The target was a galectin from Alteromonadales, and the starting design was a 93-residue helical minibinder that could not be placed on it with any confidence. All structures here were computed rather than measured, and every verdict on binding is a prediction drawn from a modelled interface.

Target sequence: MITDGELTLKSGFKYQVELHSVKTDSMGNLHGGTFKNNTDFQAQIKRDARTAGSWKAVQEMNIQFYYHGNTFHCDILVQDLLEDYPVFQVVKELSM

Starting design: ESPRERLKRVLRRIQRFLAESPDDDGFERLGLSDKGDVLDLAFAVRAGDLDAAVRVVAESYEGFDAERVLALSEDARYEAIADRLERALREAQ

Each mutant was built on the template, meaning the best design up to that point, and compared with it. Mutations always refer to binder residues.

Benchmarked against the starting design, the R12→E mutant ranked lower for predicted binding. The mutation reversed a charge in helix 1, but neither version had a reliable pose, so no contact could account for the result.

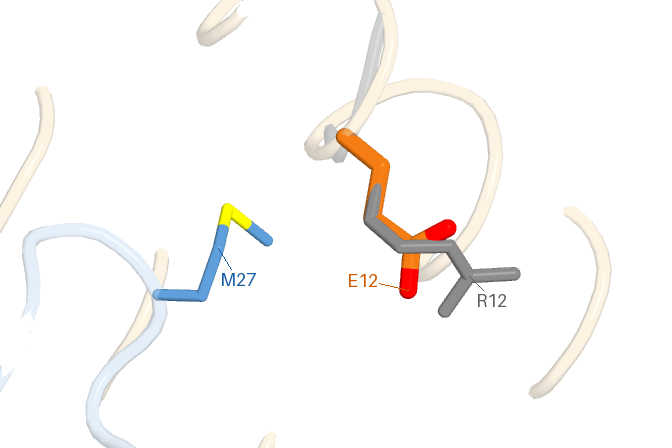
R12→E near target M27, with the old binder laid onto the new pose; in the close-ups, old side chains are gray, new ones orange and target residues blue. In every panel, a dashed line is a polar contact in that particular model; the description keeps to bonds found in a majority of the models.

Also in helix 1, Q15→F brought an improvement in predicted binding. The binder now had a defined pose, with the new phenylalanine resting against target W55. An aromatic ring can bury more of a tryptophan's flat, nonpolar face than a glutamine can, which probably helped settle the interface. This mutant became the template.

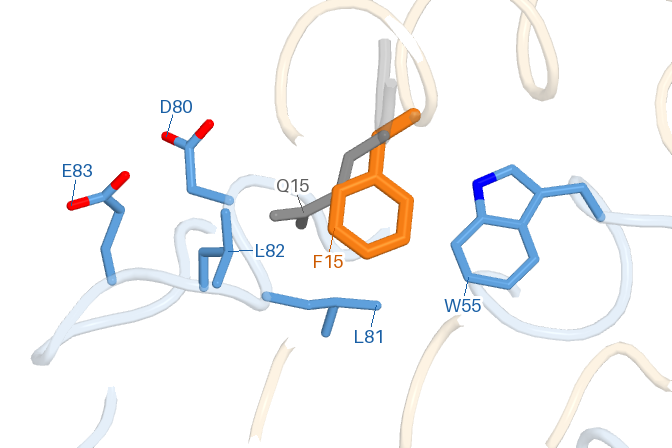
Q15→F with target W55, D80, L81, L82 and E83.

With K35→A and D40→E together in helix 3, the modelled grip was far tighter than before. K35 had lain against target A49, A52 and S54 and hydrogen-bonded to the A52 backbone, whereas the small alanine sat against A49 and W55. D40 had formed salt bridges with target K46 and R50; the longer glutamate kept the K46 bridge and also lay along that lysine. Binder F27 reached target S54, and binder G36 gained a backbone hydrogen bond with target A49, suggesting a closer fit. Both mutations were carried forward.

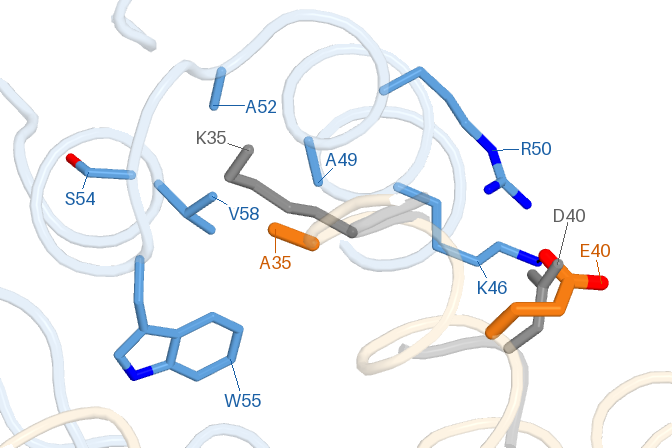
K35→A and D40→E with target K46, A49, R50, S54 and W55.

Against this new template, the L18→I mutant in helix 1 ranked far lower for predicted binding. Isoleucine touched target W55 as leucine had, but it branches nearer the backbone and may have shifted the fit. Binder D24 gained hydrogen bonds to target S54 and W55, while binder K8, F27 and D34 lost their packing against target L82, S54 and R50, respectively.

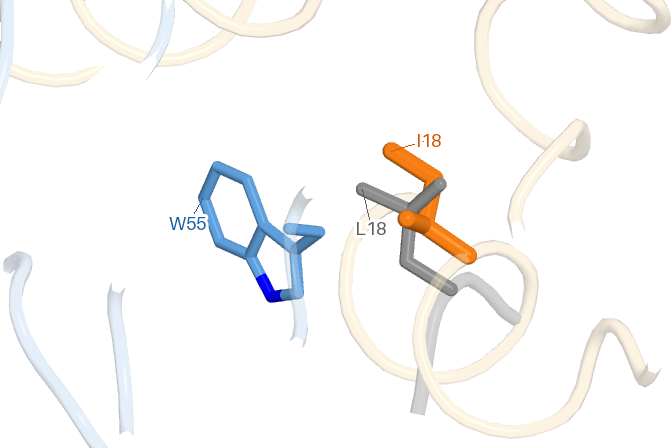
L18→I beside target W55.

The same swap in helix 3, L39→I, produced a steep decline in predicted binding. Leucine had nestled among target I45, K46 and W55. Isoleucine kept these neighbours and added A49, while binder D34 lost its packing against target R50. The contacts hardly explained so large a drop, though they hinted that side-chain shape mattered here as well as hydrophobicity.

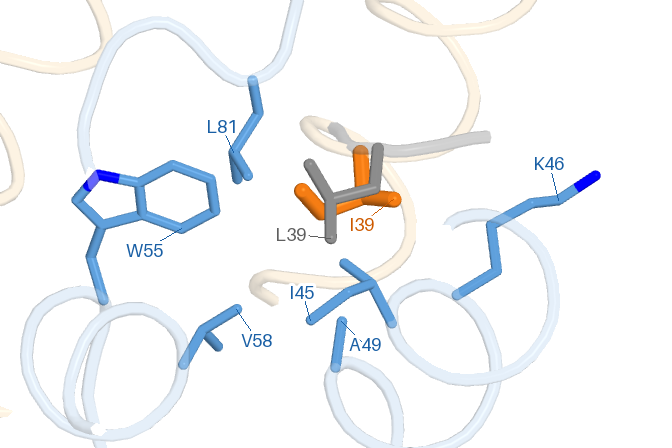
L39→I among target I45, K46, A49 and W55.

The F15→V mutant's modelled grip was looser than the template's. Phenylalanine by now spanned target W55 and L82. Valine touched both as well, but presumably covered less of them. Binder D24 and A42 picked up contacts, while the backbone bond between binder G36 and target A49 disappeared.

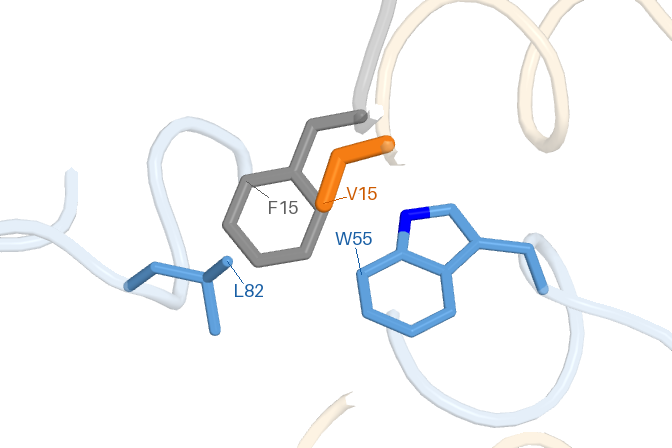
F15→V with target W55 and L82.

Combining K8→W in helix 1 with A35→W gave a mutant that ranked far lower for predicted binding. The tryptophans kept their predecessors' partners, target L82 for position 8 and target A49 and W55 for position 35. Despite some gains along helix 3, helix 1 lost the salt bridge from binder R12 to target E83 and the contacts of binder F15 with target L82 and binder L18 with target W55. The added bulk may have levered that helix away, though neither mutation could be blamed alone.

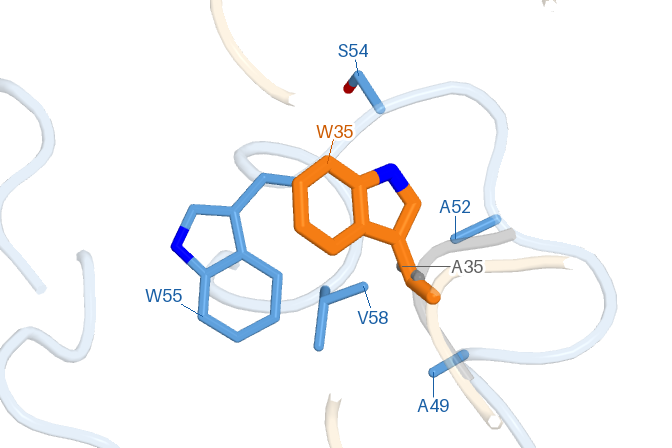
A35→W with target A49, S54 and W55.

When A35→F was paired with L39→Q, the outcome was a large decline in predicted binding. Both original residues had touched target W55, and the mutant could no longer be placed reliably. Crowding at position 35, a polar amide in the hydrophobic site at position 39, or both could have been responsible.

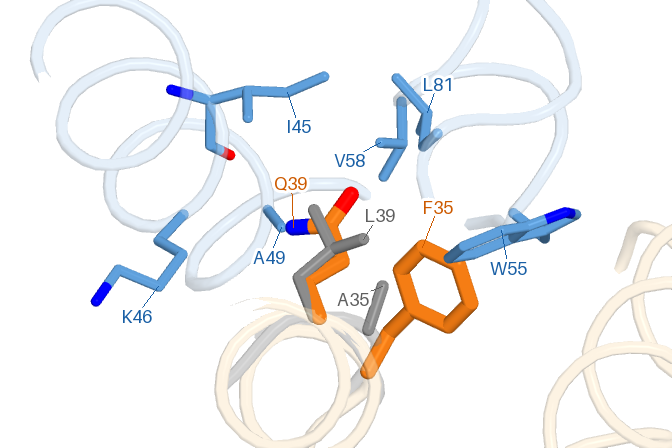
L39→Q and A35→F with target I45, K46, A49 and W55, the mutant laid onto the earlier design's pose.

After D34→V, in the loop leading into helix 3, the modelled grip was much looser. The aspartate had leaned against target R50 and formed a salt bridge with it, while valine made no lasting contact with the target. This single mutation suggested that pairing an acid with that arginine was worth a great deal.

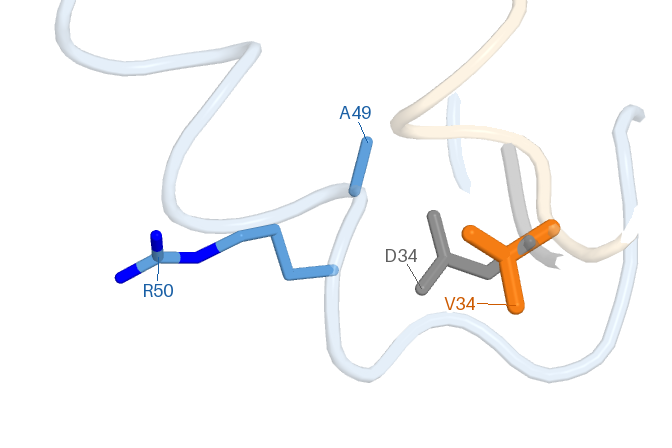
D34→V with target A49 and R50.

A mutant carrying F15→Q and, in helix 4, V56→A ranked below the template for predicted binding. Position 56 stayed clear of the target in both forms. The restored glutamine touched target W55, D80 and L82 and hydrogen-bonded to the backbone of Q79, L81 and L82, yet binder K8 and R46 lost their packing against target L82. Polar bonds seemed a poor trade for the aromatic ring, in line with the earlier mutants at position 15, although V56→A may also have contributed.

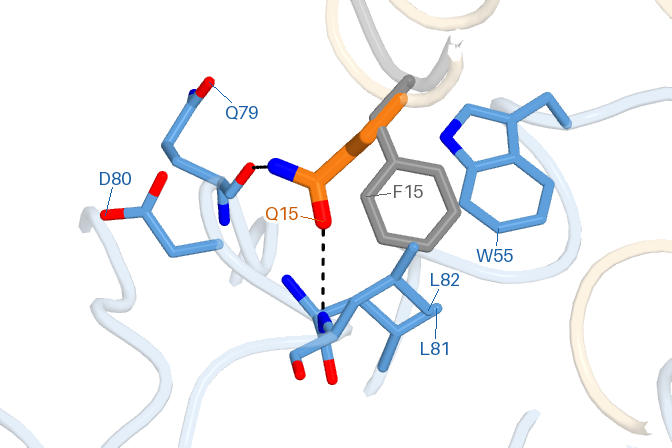
F15→Q with target W55, Q79, D80, L81 and L82.

Two mutations in helix 3, D37→T and E40→K, led to a decline in predicted binding. D37 had formed a salt bridge with target R50 and E40 with target K46. Threonine made no persistent contact, the lysine only grazed K46, and binder D34 also lost its hold on R50. Removing acids and adding a base opposite this positive patch probably weakened its attraction.

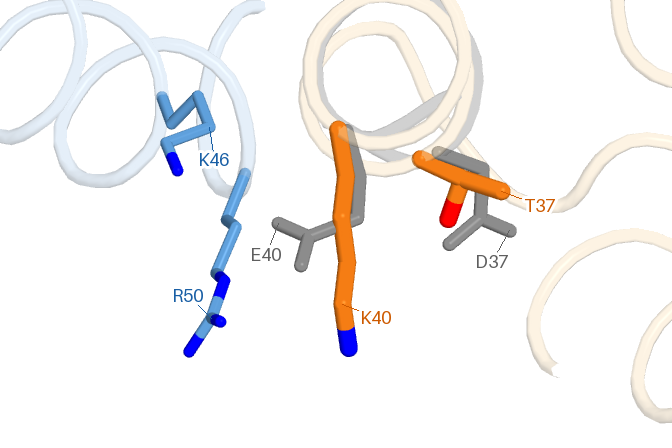
E40→K and D37→T facing target K46 and R50.

The R46→E mutant's modelled grip was far looser than the template's. This helix 3 arginine had lain against target N37 and L82, hydrogen-bonded to the L82 backbone and formed a salt bridge with target D84. With glutamate there was no dependable pose, plausibly because a negative charge now faced the acidic loop holding target E83 and D84.

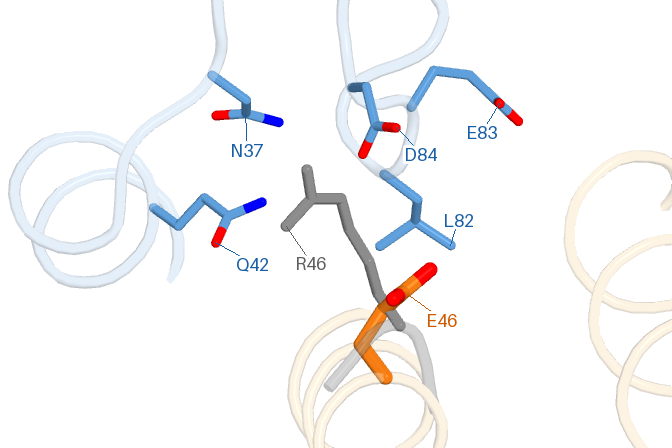
R46→E with target N37, L82, E83 and D84.

Measured against the template's prediction, the mutant with A35→S and A42→D in helix 3 ranked far lower for binding. A35 had sat against target A49 and W55, and A42 had just brushed target L82. The mutant had no convincing placement. Both mutations put polar groups beside nonpolar surfaces, where shedding water is costly, but their effects could not be separated.

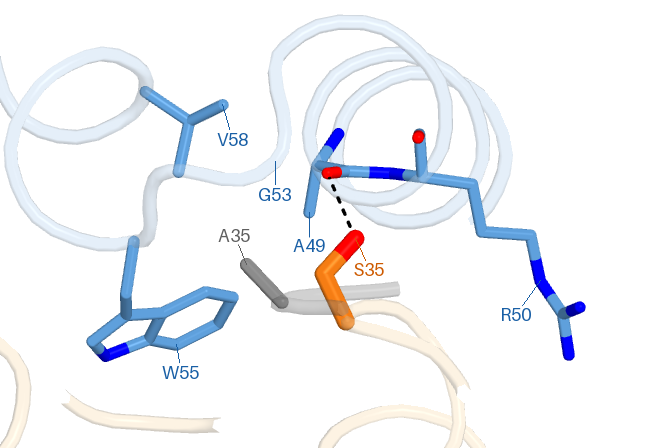
A35→S with target A49, R50, G53, W55 and V58.

Reverting one earlier mutation, E40→D, brought a decline in predicted binding. Aspartate formed salt bridges with both target K46 and R50, but lacked glutamate's packing along K46. The longer side chain therefore seemed to have supplied part of the gain made together with K35→A, and an extra salt bridge did not guarantee a better interface.

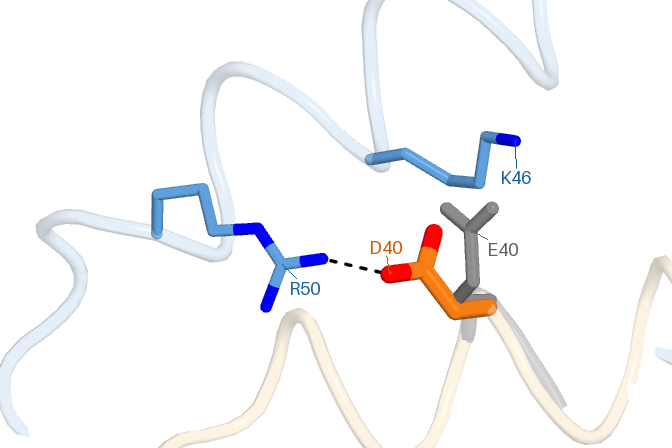
E40→D with target K46 and R50.

With L18→F and R46→T, the modelled grip was much looser. Phenylalanine lost the contact that leucine had made with target W55. Threonine kept a hydrogen bond to the target L82 backbone but gave up arginine's packing and its salt bridge with target D84. Either loss could have been costly, since both positions had also fared badly when mutated alone.

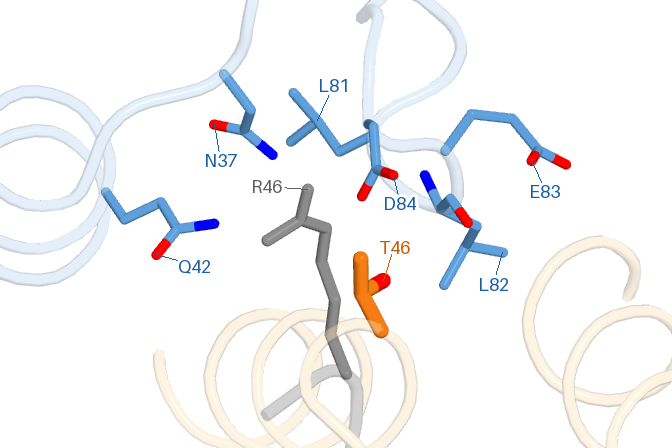
R46→T with target N37, L82, E83 and D84.

The A35→I mutant ranked lower than the template for predicted binding. Isoleucine retained target A49 and W55 and added S54, but binder F27 lost target S54, binder K8 lost target L82, and the backbone bond from binder G36 to target A49 broke. The larger side chain probably held the helix off a surface that alanine let it approach.

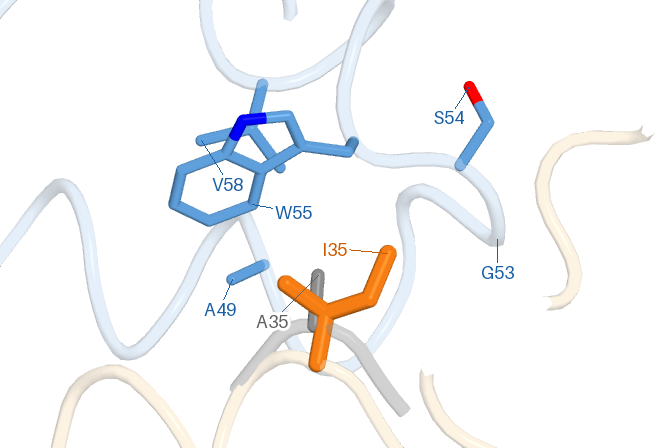
A35→I with target A49, S54 and W55.

Introducing D25→S in helix 2 and E59→R in helix 4 gave an improvement in predicted binding. Position 25 made no stable target contact before or after, and the new arginine came near target R50, a normally unfavorable meeting of positive charges. Binder D24 gained a backbone hydrogen bond with target G53, but binder G36 and R46 lost their bonds to the target backbone at A49 and L82, and binder E40 traded its salt bridge with target K46 for one with R50. These contacts did not explain the gain. Both mutations entered the template.

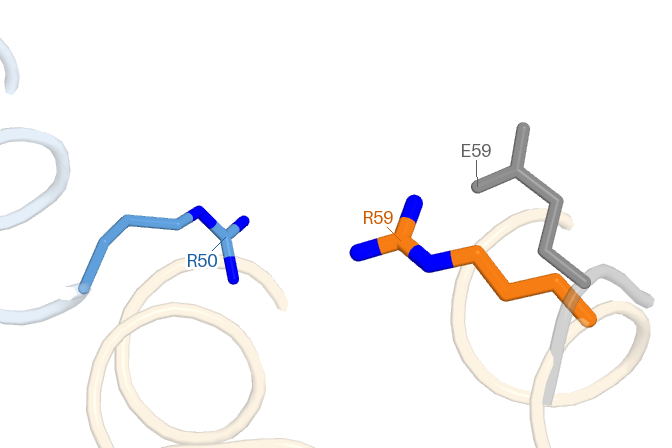
E59→R near target R50.

The mutant combining D24→N, in a loop, with L39→F had a far looser modelled grip than this template. D24 had bonded to target G53 through its backbone, and L39 had fitted among target I45, K46 and W55, but now no pose could be trusted. Asparagine could in principle make the same backbone bond, so crowding by phenylalanine was the likelier, though unproven, cause.

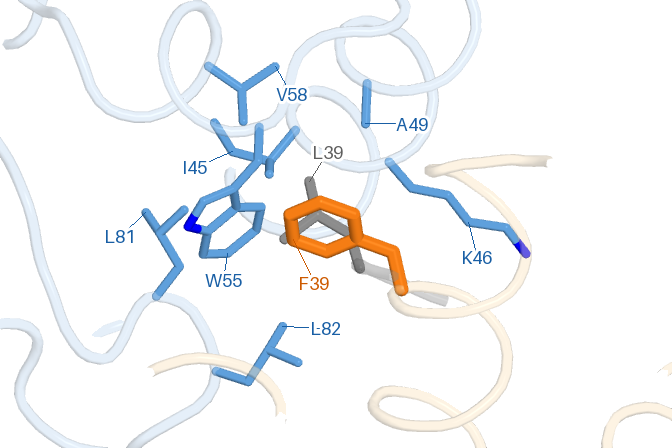
L39→F among target I45, K46, A49 and W55.

The best design overall carried Q15→F, D25→S, K35→A, D40→E and E59→R. It ranked far above the starting design for predicted binding and had a confidently modelled interface.

Final design: ESPRERLKRVLRRIFRFLAESPDDSGFERLGLSDAGDVLELAFAVRAGDLDAAVRVVARSYEGFDAERVLALSEDARYEAIADRLERALREAQ

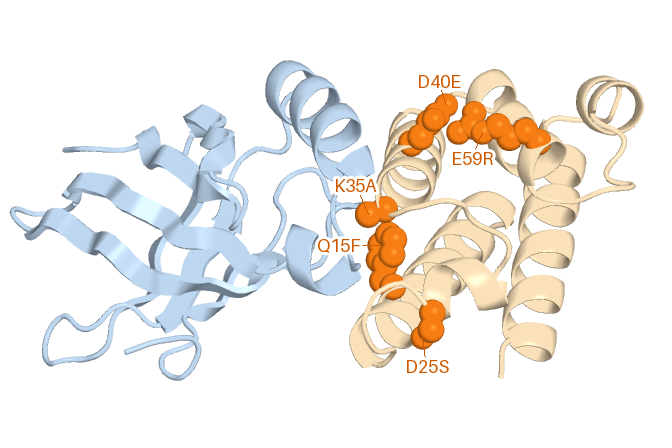
The final complex, with the target in pale blue, the binder in pale orange and the side chains that differ from the start as orange spheres.

The predictions favored a binder that covered target W55 and L82 with well-fitted hydrophobic side chains from helices 1 and 3. This meant an aromatic F15 spanning the two, leucines at 18 and 39, and a small A35 against target A49 and W55. Binder F27 and V38 added cover on W55, binder L11 and A42 on L82, and binder F43 lay against target Q42, I45, K46 and L81. Around this core, the models favored complementary charges: binder D34, D37 and E40 facing the basic patch of target K46 and R50, and binder R12 and R46 pairing with target E83 and D84. They argued against extra bulk at 35, a smaller or polar residue at 15, polar groups in the core, and removing or reversing those charges. Even isoleucine in place of leucine at 18 or 39 was predicted to cost a great deal.